Q: The target is a C-type lysozyme inhibitor domain-containing protein from Phormidesmis priestleyi, possibly just one domain of it, and the binder is a nanobody.

Target: MFCLHLCHENTCSQGKAFVATFTQDKAKVTLLDTRQVLRMRQVRSGSGIQYVNAGYHLFSKGKEARIEINNKPAYENCVTP

Starting nanobody: QVQLQESGGGLVQPGGSLRLSCSASGSLDRILLVGWYRQALGKQRELVANINLSDGFKYIDSVKGRFTISRDNAKNMVYLQMNSLKPEDTAVYFCNALTIDLVGDPDDKEYWGQGTQVTVSS

The predicted pose of the binder on its target:
């Protein structure tokens, strides 16, 4: 029934979760707690892969991720199964 | 497109139990989240419970320990087991699905069922 092949669900601390899909230099992120959709662009940084939209920053490394909102932690310790 | 149909509502006495079912059909491979909402007469629709891709669940405080959301992916069903029902649980219960658009659409889409009435009364 659910999106099992096309979606990367990230399970985070405090029961939070988000789903991301990636195309080239962009990410579409759905925050499951608020149902908000973020269309983010990849930016290069010296220490990893980062996507941004206004005050939202997604940091991704391997199977781990986190999201900051206005430079404050929001989705922490997120992992893909 | 996703179609949702609720069933299992009815009249029960306080302390009773009901199991609501949500049957899903259509394009089900894009569903991110299925939830139950309720709307009491004269009130705004409120979330009751959600279940996600990884069987993570979330409940509002007033139903924790009494209600359980679950799913059966083989049957395309999501359930809400409601135990220890109280008169304050009286409402129309709606199934909701949040789907992802994998191409170009600015927002994900939501789909709603028609609702099923739950009445808890002596």
């Amino acid at each position: 029934m659910f999106c099992l092949h096309l979606c990367h669900e990230n399970t985070c601390s405090q029961g939070k979760a988000f789903v991301a899909t990636f195309t080239q230099d962009k990410a579409k992120v759905t925050l499951l707690d608020t149902r908000q959709v973020l269309r983010m662009r990849q930016v290069r940084s010296g220490s990893g892969i980062q996507y941004v939209n206004a005050g939202y920053h997604l940091f991704s490394k391997g199977k781990e991720a986190r999201i900051e909102i206005n430079n404050k932690p929001a989705y922490e310790n997120c992992v893909t199964p | 497109q996703v179609q949702l149909q609720e069933s299992g509502g009815g009249l029960v006495q306080p302390g009773g139990s009901l199991r609501l079912s949500c049957s899903a059909s259509g394009s089900l491979d894009r569903i991110l989240l299925v939830g139950w909402y309720r709307q009491a007469l004269g009130k705004q629709r409120e979330l009751v419970a959600n279940i996600n891709l990884s069987d993570g669940f979330k409940y509002i405080d007033s139903v924790k320990g009494r209600f359980t959301i679950s799913r059966d992916n083989a049957k395309n069903m999501v359930y809400l087991q409601m135990n220890s029902l109280k008169p304050e649980d009286t409402a129309v219960y709606f199934c909701n699905a949040l789907t992802i658009d994998l191409v170009g659409d600015p927002d994900d889409k939501e789909y709603w069922g028609q609702g099923t009435q739950v009445t808890v009364s002596s």

Where do they meet?

A: Numbering sequentially along each chain, with no antibody scheme, the binder's CDR1 and CDR2 loops cover a largely nonpolar patch around target M1, F2, C3, C7 and V19, bordered by E9. CDR3 faces the target's positively charged K28, R35 and R39. All structures and outcomes here are computed rather than measured.

Q: The first trial is I31R/D108Y. Binder I31 rests on target F2 and pairs backbones with C3. Binder D108 forms a salt bridge with target K28, hydrogen-bonds to T30 and touches V37. Does the grip weaken or strengthen?

A: It is predicted to weaken, and no reliable pose emerges. Losing a nonpolar contact or a charge pair could each be responsible. The starting sequence remains the working design.

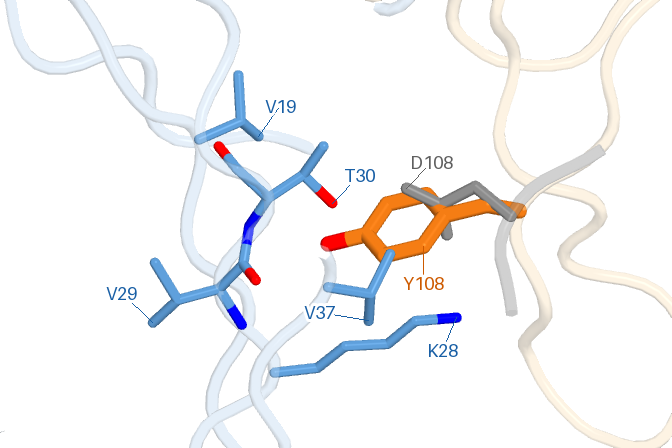
D108Y overlaid on the earlier pose near target K28, T30 and V37, with the old side chain gray, the new one orange and target residues blue. Each close-up shows one of several predicted models, with close polar atoms joined by dashes; the text counts only contacts that most of the models share.

Q: L53S/D108Q changes that aspartate along with binder L53, which lies against target F2, C3 and E9. How does affinity compare?

A: Predicted affinity falls short of the working design's, with no dependable placement. Serine offers less nonpolar surface and glutamine lacks the charge, so either may contribute.

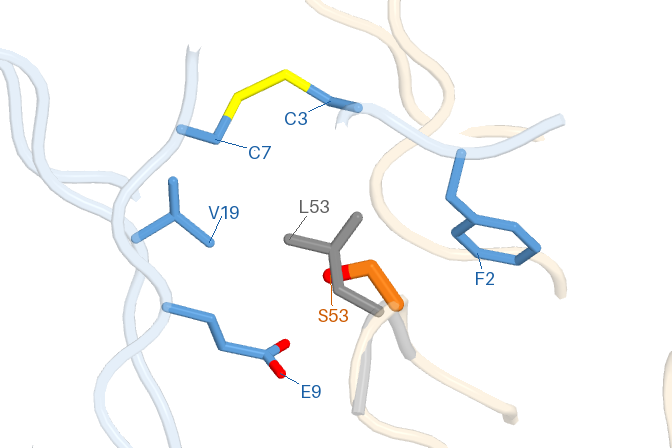
L53S overlaid on the earlier pose near target F2, C3 and E9.

Q: Binder L28 touches target M1, and binder N96 hydrogen-bonds to target R35. Any benefit from L28P/N96R?

A: None, the pair is a predicted liability and leaves the pose unresolved. Arginine may repel target R35, while proline may distort CDR1.

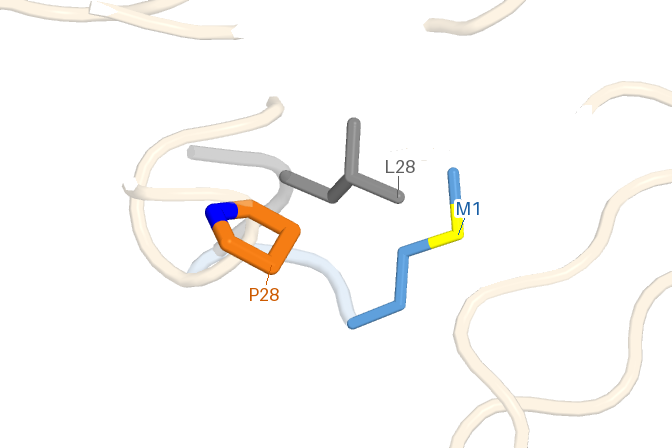
L28P beside target M1.

Q: How does D108Y alone bind, replacing the partner of target K28 and T30?

A: More weakly than the working design, in the prediction. The new contacts are uncertain, but this substitution suffices to do harm, probably because tyrosine cannot replace a compact negative charge.

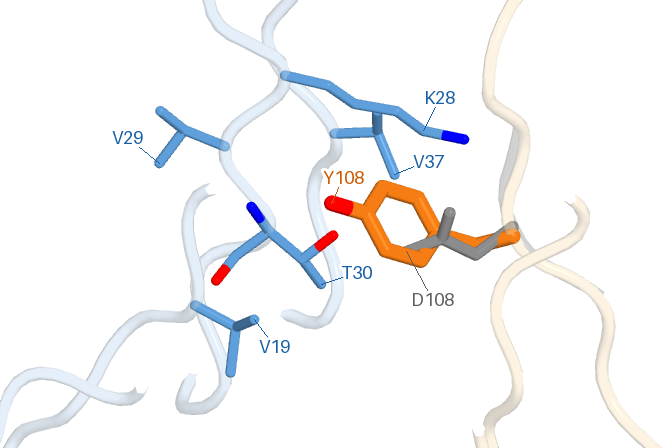
D108Y overlaid on the earlier pose near target V19, K28, T30 and V37.

Q: What is the expected outcome of N96K, at the asparagine that bonds to target R35?

A: Probably diminished binding, without a convincing pose. A positive side chain beside the target's arginine is a plausible cause, consistent with the trial containing N96R.

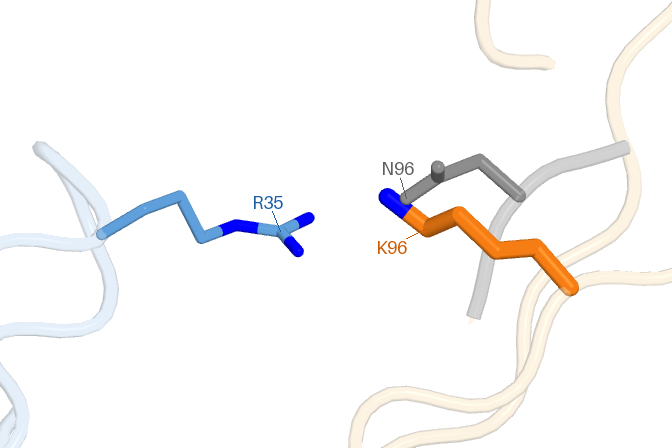
N96K beside target R35.

Q: Is binding enhanced by I31Y, where isoleucine meets target F2 and C3?

A: No, predicted binding is diminished and the binder cannot be placed reliably. The ring may be too bulky to preserve the backbone pairing with target C3.

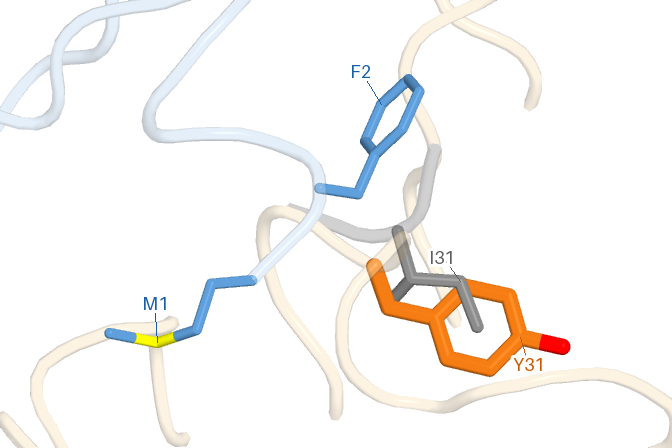
I31Y beside target M1 and F2.

Q: Binder L33 only grazes target F2, L32 and R35, while binder L53 sits on the nonpolar patch. Does L33H/L53I weaken or strengthen the grip?

A: It weakens the modelled grip, and no clear arrangement emerges. Histidine's polarity or isoleucine's branching near the backbone might fit poorly, but their effects cannot be separated.

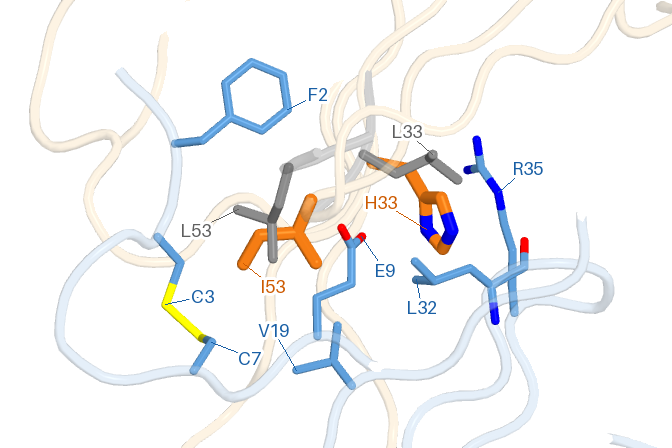
L33H/L53I overlaid on the earlier pose near target F2, E9, L32 and R35.

Q: Binder E110 forms a salt bridge with target R35. How does E110P compare in affinity?

A: It closely matches the working design in prediction and is not kept. Proline makes no lasting contact, while binder I31 picks up target M1. This salt bridge appears dispensable.

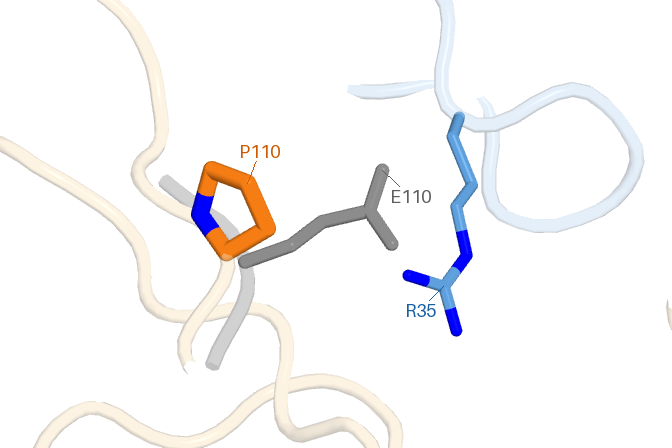
E110P beside target R35.

Q: Any benefit from L53M, at the leucine touching target F2, C3 and E9?

A: Yes, a predicted benefit, and it joins the working design. Methionine keeps those contacts and a backbone hydrogen bond to target E9, and also reaches C7 and V19. Its longer, flexible chain probably fills the patch better. Elsewhere, binder K58 gains a salt bridge with target D33 and a hydrogen bond to the target's G15 backbone.

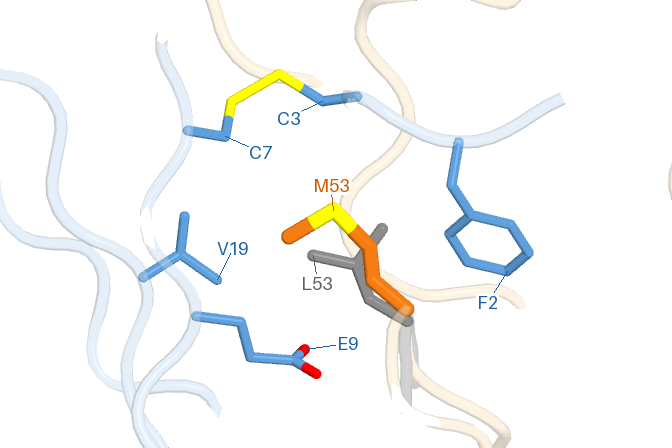
L53M among target F2, C3, C7, E9 and V19.

Q: Binder D29 skims the target's N-terminus, and binder D107 now pairs with target R39. How does D29F/M53L/D107P bind, with leucine restored too?

A: It is modelled to bind more weakly. Binder F29 stays peripheral, L53 misses target C7, and proline only brushes target R39. Binder K58 also loses its salt bridge. Undoing the methionine likely explains some of the decline.

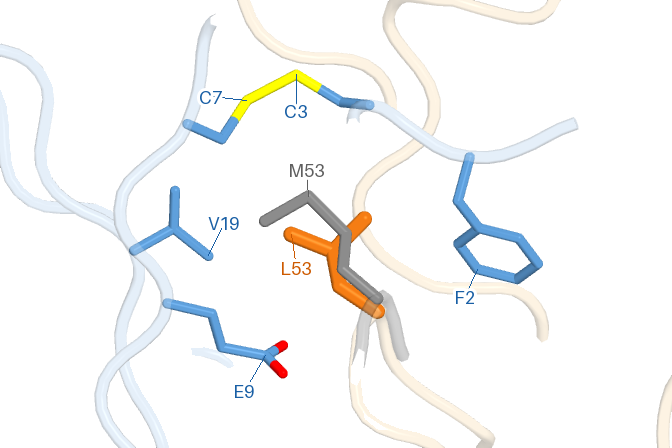
M53L among target F2, C3, C7, E9 and V19.

Q: Binder L98 leans on target R35, and binder L102 on target L6. What is expected from L98Y/L102V?

A: Probably diminished binding. Tyrosine still meets target R35, but the shorter valine loses target L6. Binder K58 loses both its links, and binder D108 its hydrogen bond to target T30, so the cost may be partly indirect.

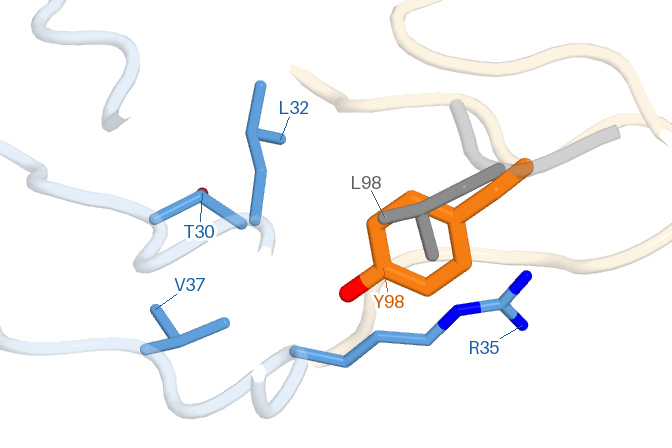
L98Y near target T30, L32, R35 and V37.

Q: Binder L28 touches target M1, binder P106 contacts target R39 by packing and a backbone bond, and binder E110 pairs with target R35. Does L28F/P106I/E110D enhance binding?

A: No, computed binding is essentially unaltered, so the working design stands. Phenylalanine loses target M1, isoleucine's backbone bonds to target K28 and R39, and aspartate keeps the salt bridge. Gains and losses may cancel.

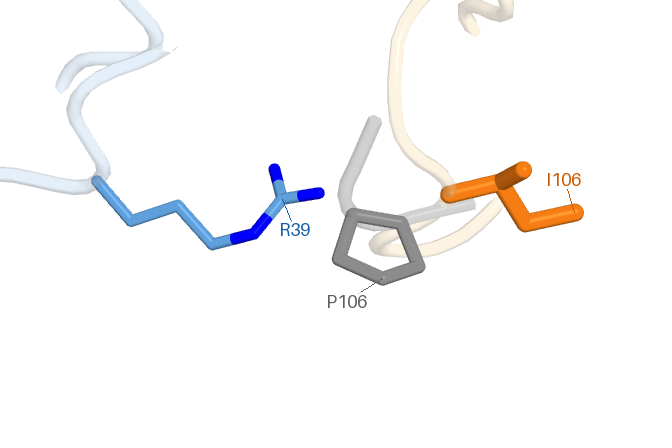
P106I beside target R39.

Q: Binder I31 now lies against target M1 and F2, with binder P106 against target R39. Does I31L/P106I weaken or strengthen the grip?

A: The prediction is that it weakens. Leucine retains the local contacts and binder I106 bonds as in the previous trial, but binder M53 loses its backbone bond to target E9, and binder K58 disengages. A subtle shift may be responsible, though neither substitution is isolated.

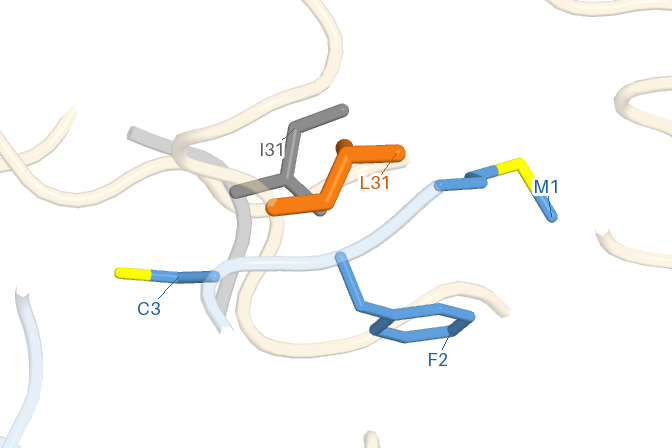
I31L beside target M1, F2 and C3.

Q: Binder M53 spans target F2, C3, C7, E9 and V19. How does M53F compare?

A: It falls short in predicted affinity. The ring meets target E9, A17, V19 and L32, abandoning F2, C3 and C7, and binder positions 53 and 54 lose their backbone bonds to target E9. Shape seems to matter here as well as hydrophobicity.

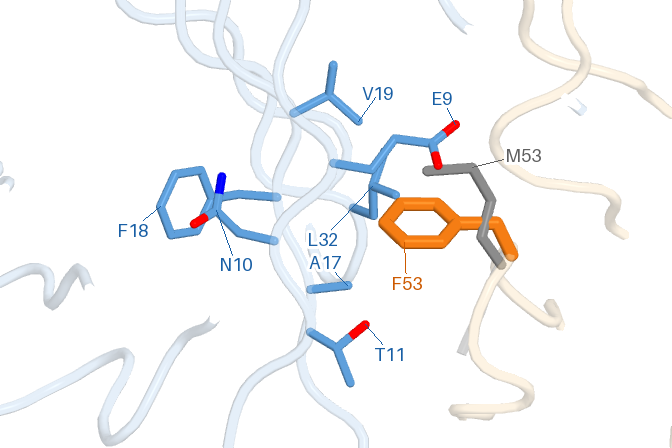
M53F near target E9, A17, V19 and L32, with the old binder overlaid on the new pose.

Q: Any benefit from L28G/P106F, at the residues resting on target M1 and R39 respectively?

A: None, it is a computed liability. Glycine loses target M1, and phenylalanine trades target R39 for a backbone bond to K28. Binder K58's salt bridge and binder D101's bond to target K28 also disappear, suggesting that the loops rearrange unfavorably.

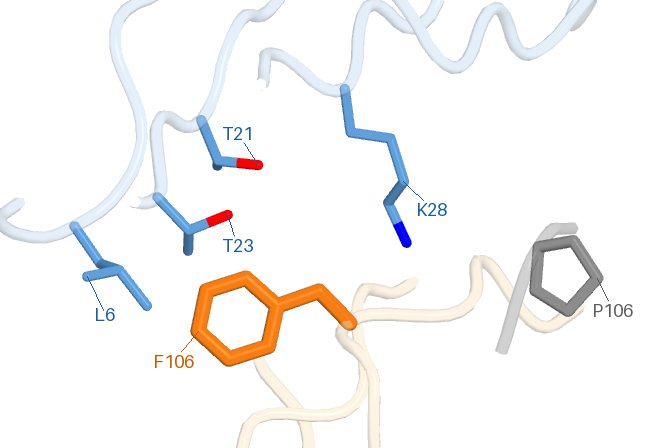
P106F near target L6, T21, T23 and K28, with the old binder overlaid on the new pose.

Q: Binder V34 touches target F2, binder S54 hydrogen-bonds to target E9, and binder D108 pairs with target K28. How does V34I/S54H/D108F bind?

A: Far more weakly, by prediction, with no trustworthy pose. Replacing the aspartate with a ring echoes D108Y, although the other substitutions may add to the damage.

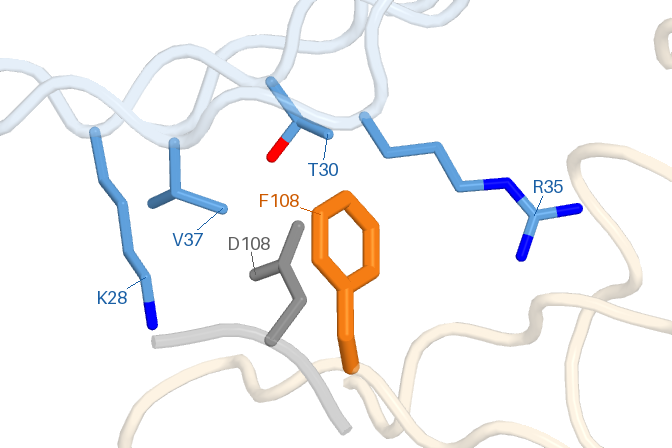
D108F near target K28, T30, R35 and V37.

Q: What is expected from D29E/I31G/L98I? Binder D29 grazes the target's N-terminus, binder I31 holds it, and binder L98 meets target R35.

A: Probably greatly diminished binding, with the contacts unresolved. Glycine is a reasonable suspect, since it removes the side chain against target F2 and may loosen the backbone pairing, but it is not tested alone.

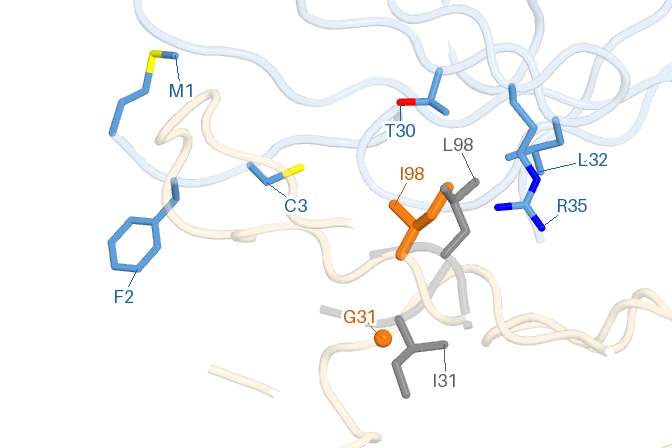
I31G/L98I near target M1, F2, C3 and R35.

Q: Binder R30 brushes target C3, and binder D107 forms a salt bridge with target R39. Is binding enhanced by R30K/D107E?

A: Yes, predicted binding is enhanced, and both enter the working design. Lysine stays marginal, while glutamate exchanges the salt bridge for a backbone bond to target K28. Binder I100 gains target T21, and binder K58 loses target G15. CDR3 may sit better, but the contacts do not clearly explain the gain.

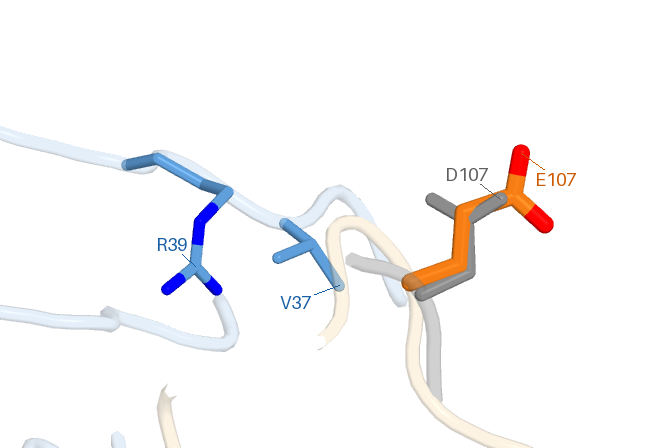
D107E near target V37 and R39.

Q: Binder L32 rests on target V19 and T30, while binder N52 touches target E9 and binder S54 hydrogen-bonds to it. Does L32I/N52T/S54L weaken or strengthen the grip?

A: It strengthens the predicted grip, and all three are kept. Isoleucine preserves the old contacts. Threonine hydrogen-bonds to target E9 and touches target L32. Leucine gives up serine's side-chain bond, keeps the backbone one and lies against target E9 and P81. Binder V103 also gains target F22 and K26. The set plausibly adds nonpolar contact while keeping target E9 supplied with polar partners.

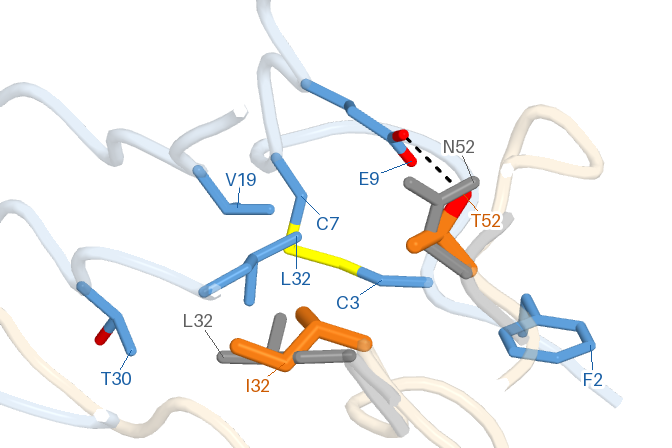
L32I/N52T near target E9, V19, T30 and L32.

Q: Which design is best overall?

A: The one carrying R30K/L32I/N52T/L53M/S54L/D107E. It is predicted to bind far better than the start, with moderate confidence in its interface.

Final sequence: QVQLQESGGGLVQPGGSLRLSCSASGSLDKIILVGWYRQALGKQRELVANITMLDGFKYIDSVKGRFTISRDNAKNMVYLQMNSLKPEDTAVYFCNALTIDLVGDPEDKEYWGQGTQVTVSS

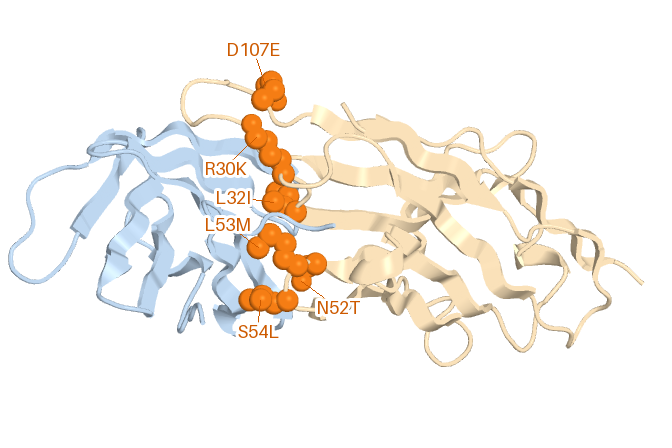
The final complex, with the target pale blue, the binder pale orange and side chains that differ from the start as orange spheres.

Q: What does this target want from a binder?

A: The predictions favor well-fitted nonpolar side chains against the target's N-terminal patch: isoleucine at binder position 31, its backbone paired with target C3, and methionine at binder position 53, the only substitution that helps in isolation. Around target E9, they favor backbone bonds from binder positions 53 and 54, with binder I32, T52 and L54 supported as a group.

On the target's basic side, they favor a compact acid at binder position 108 for target K28 and T30, and a neutral hydrogen-bonding asparagine at binder position 96 for target R35. Binder K30 and E107 are supported as a pair, while position 110 appears tolerant.

They argue against aromatic rings at binder positions 31, 53 and 108, and against positive charge at 96.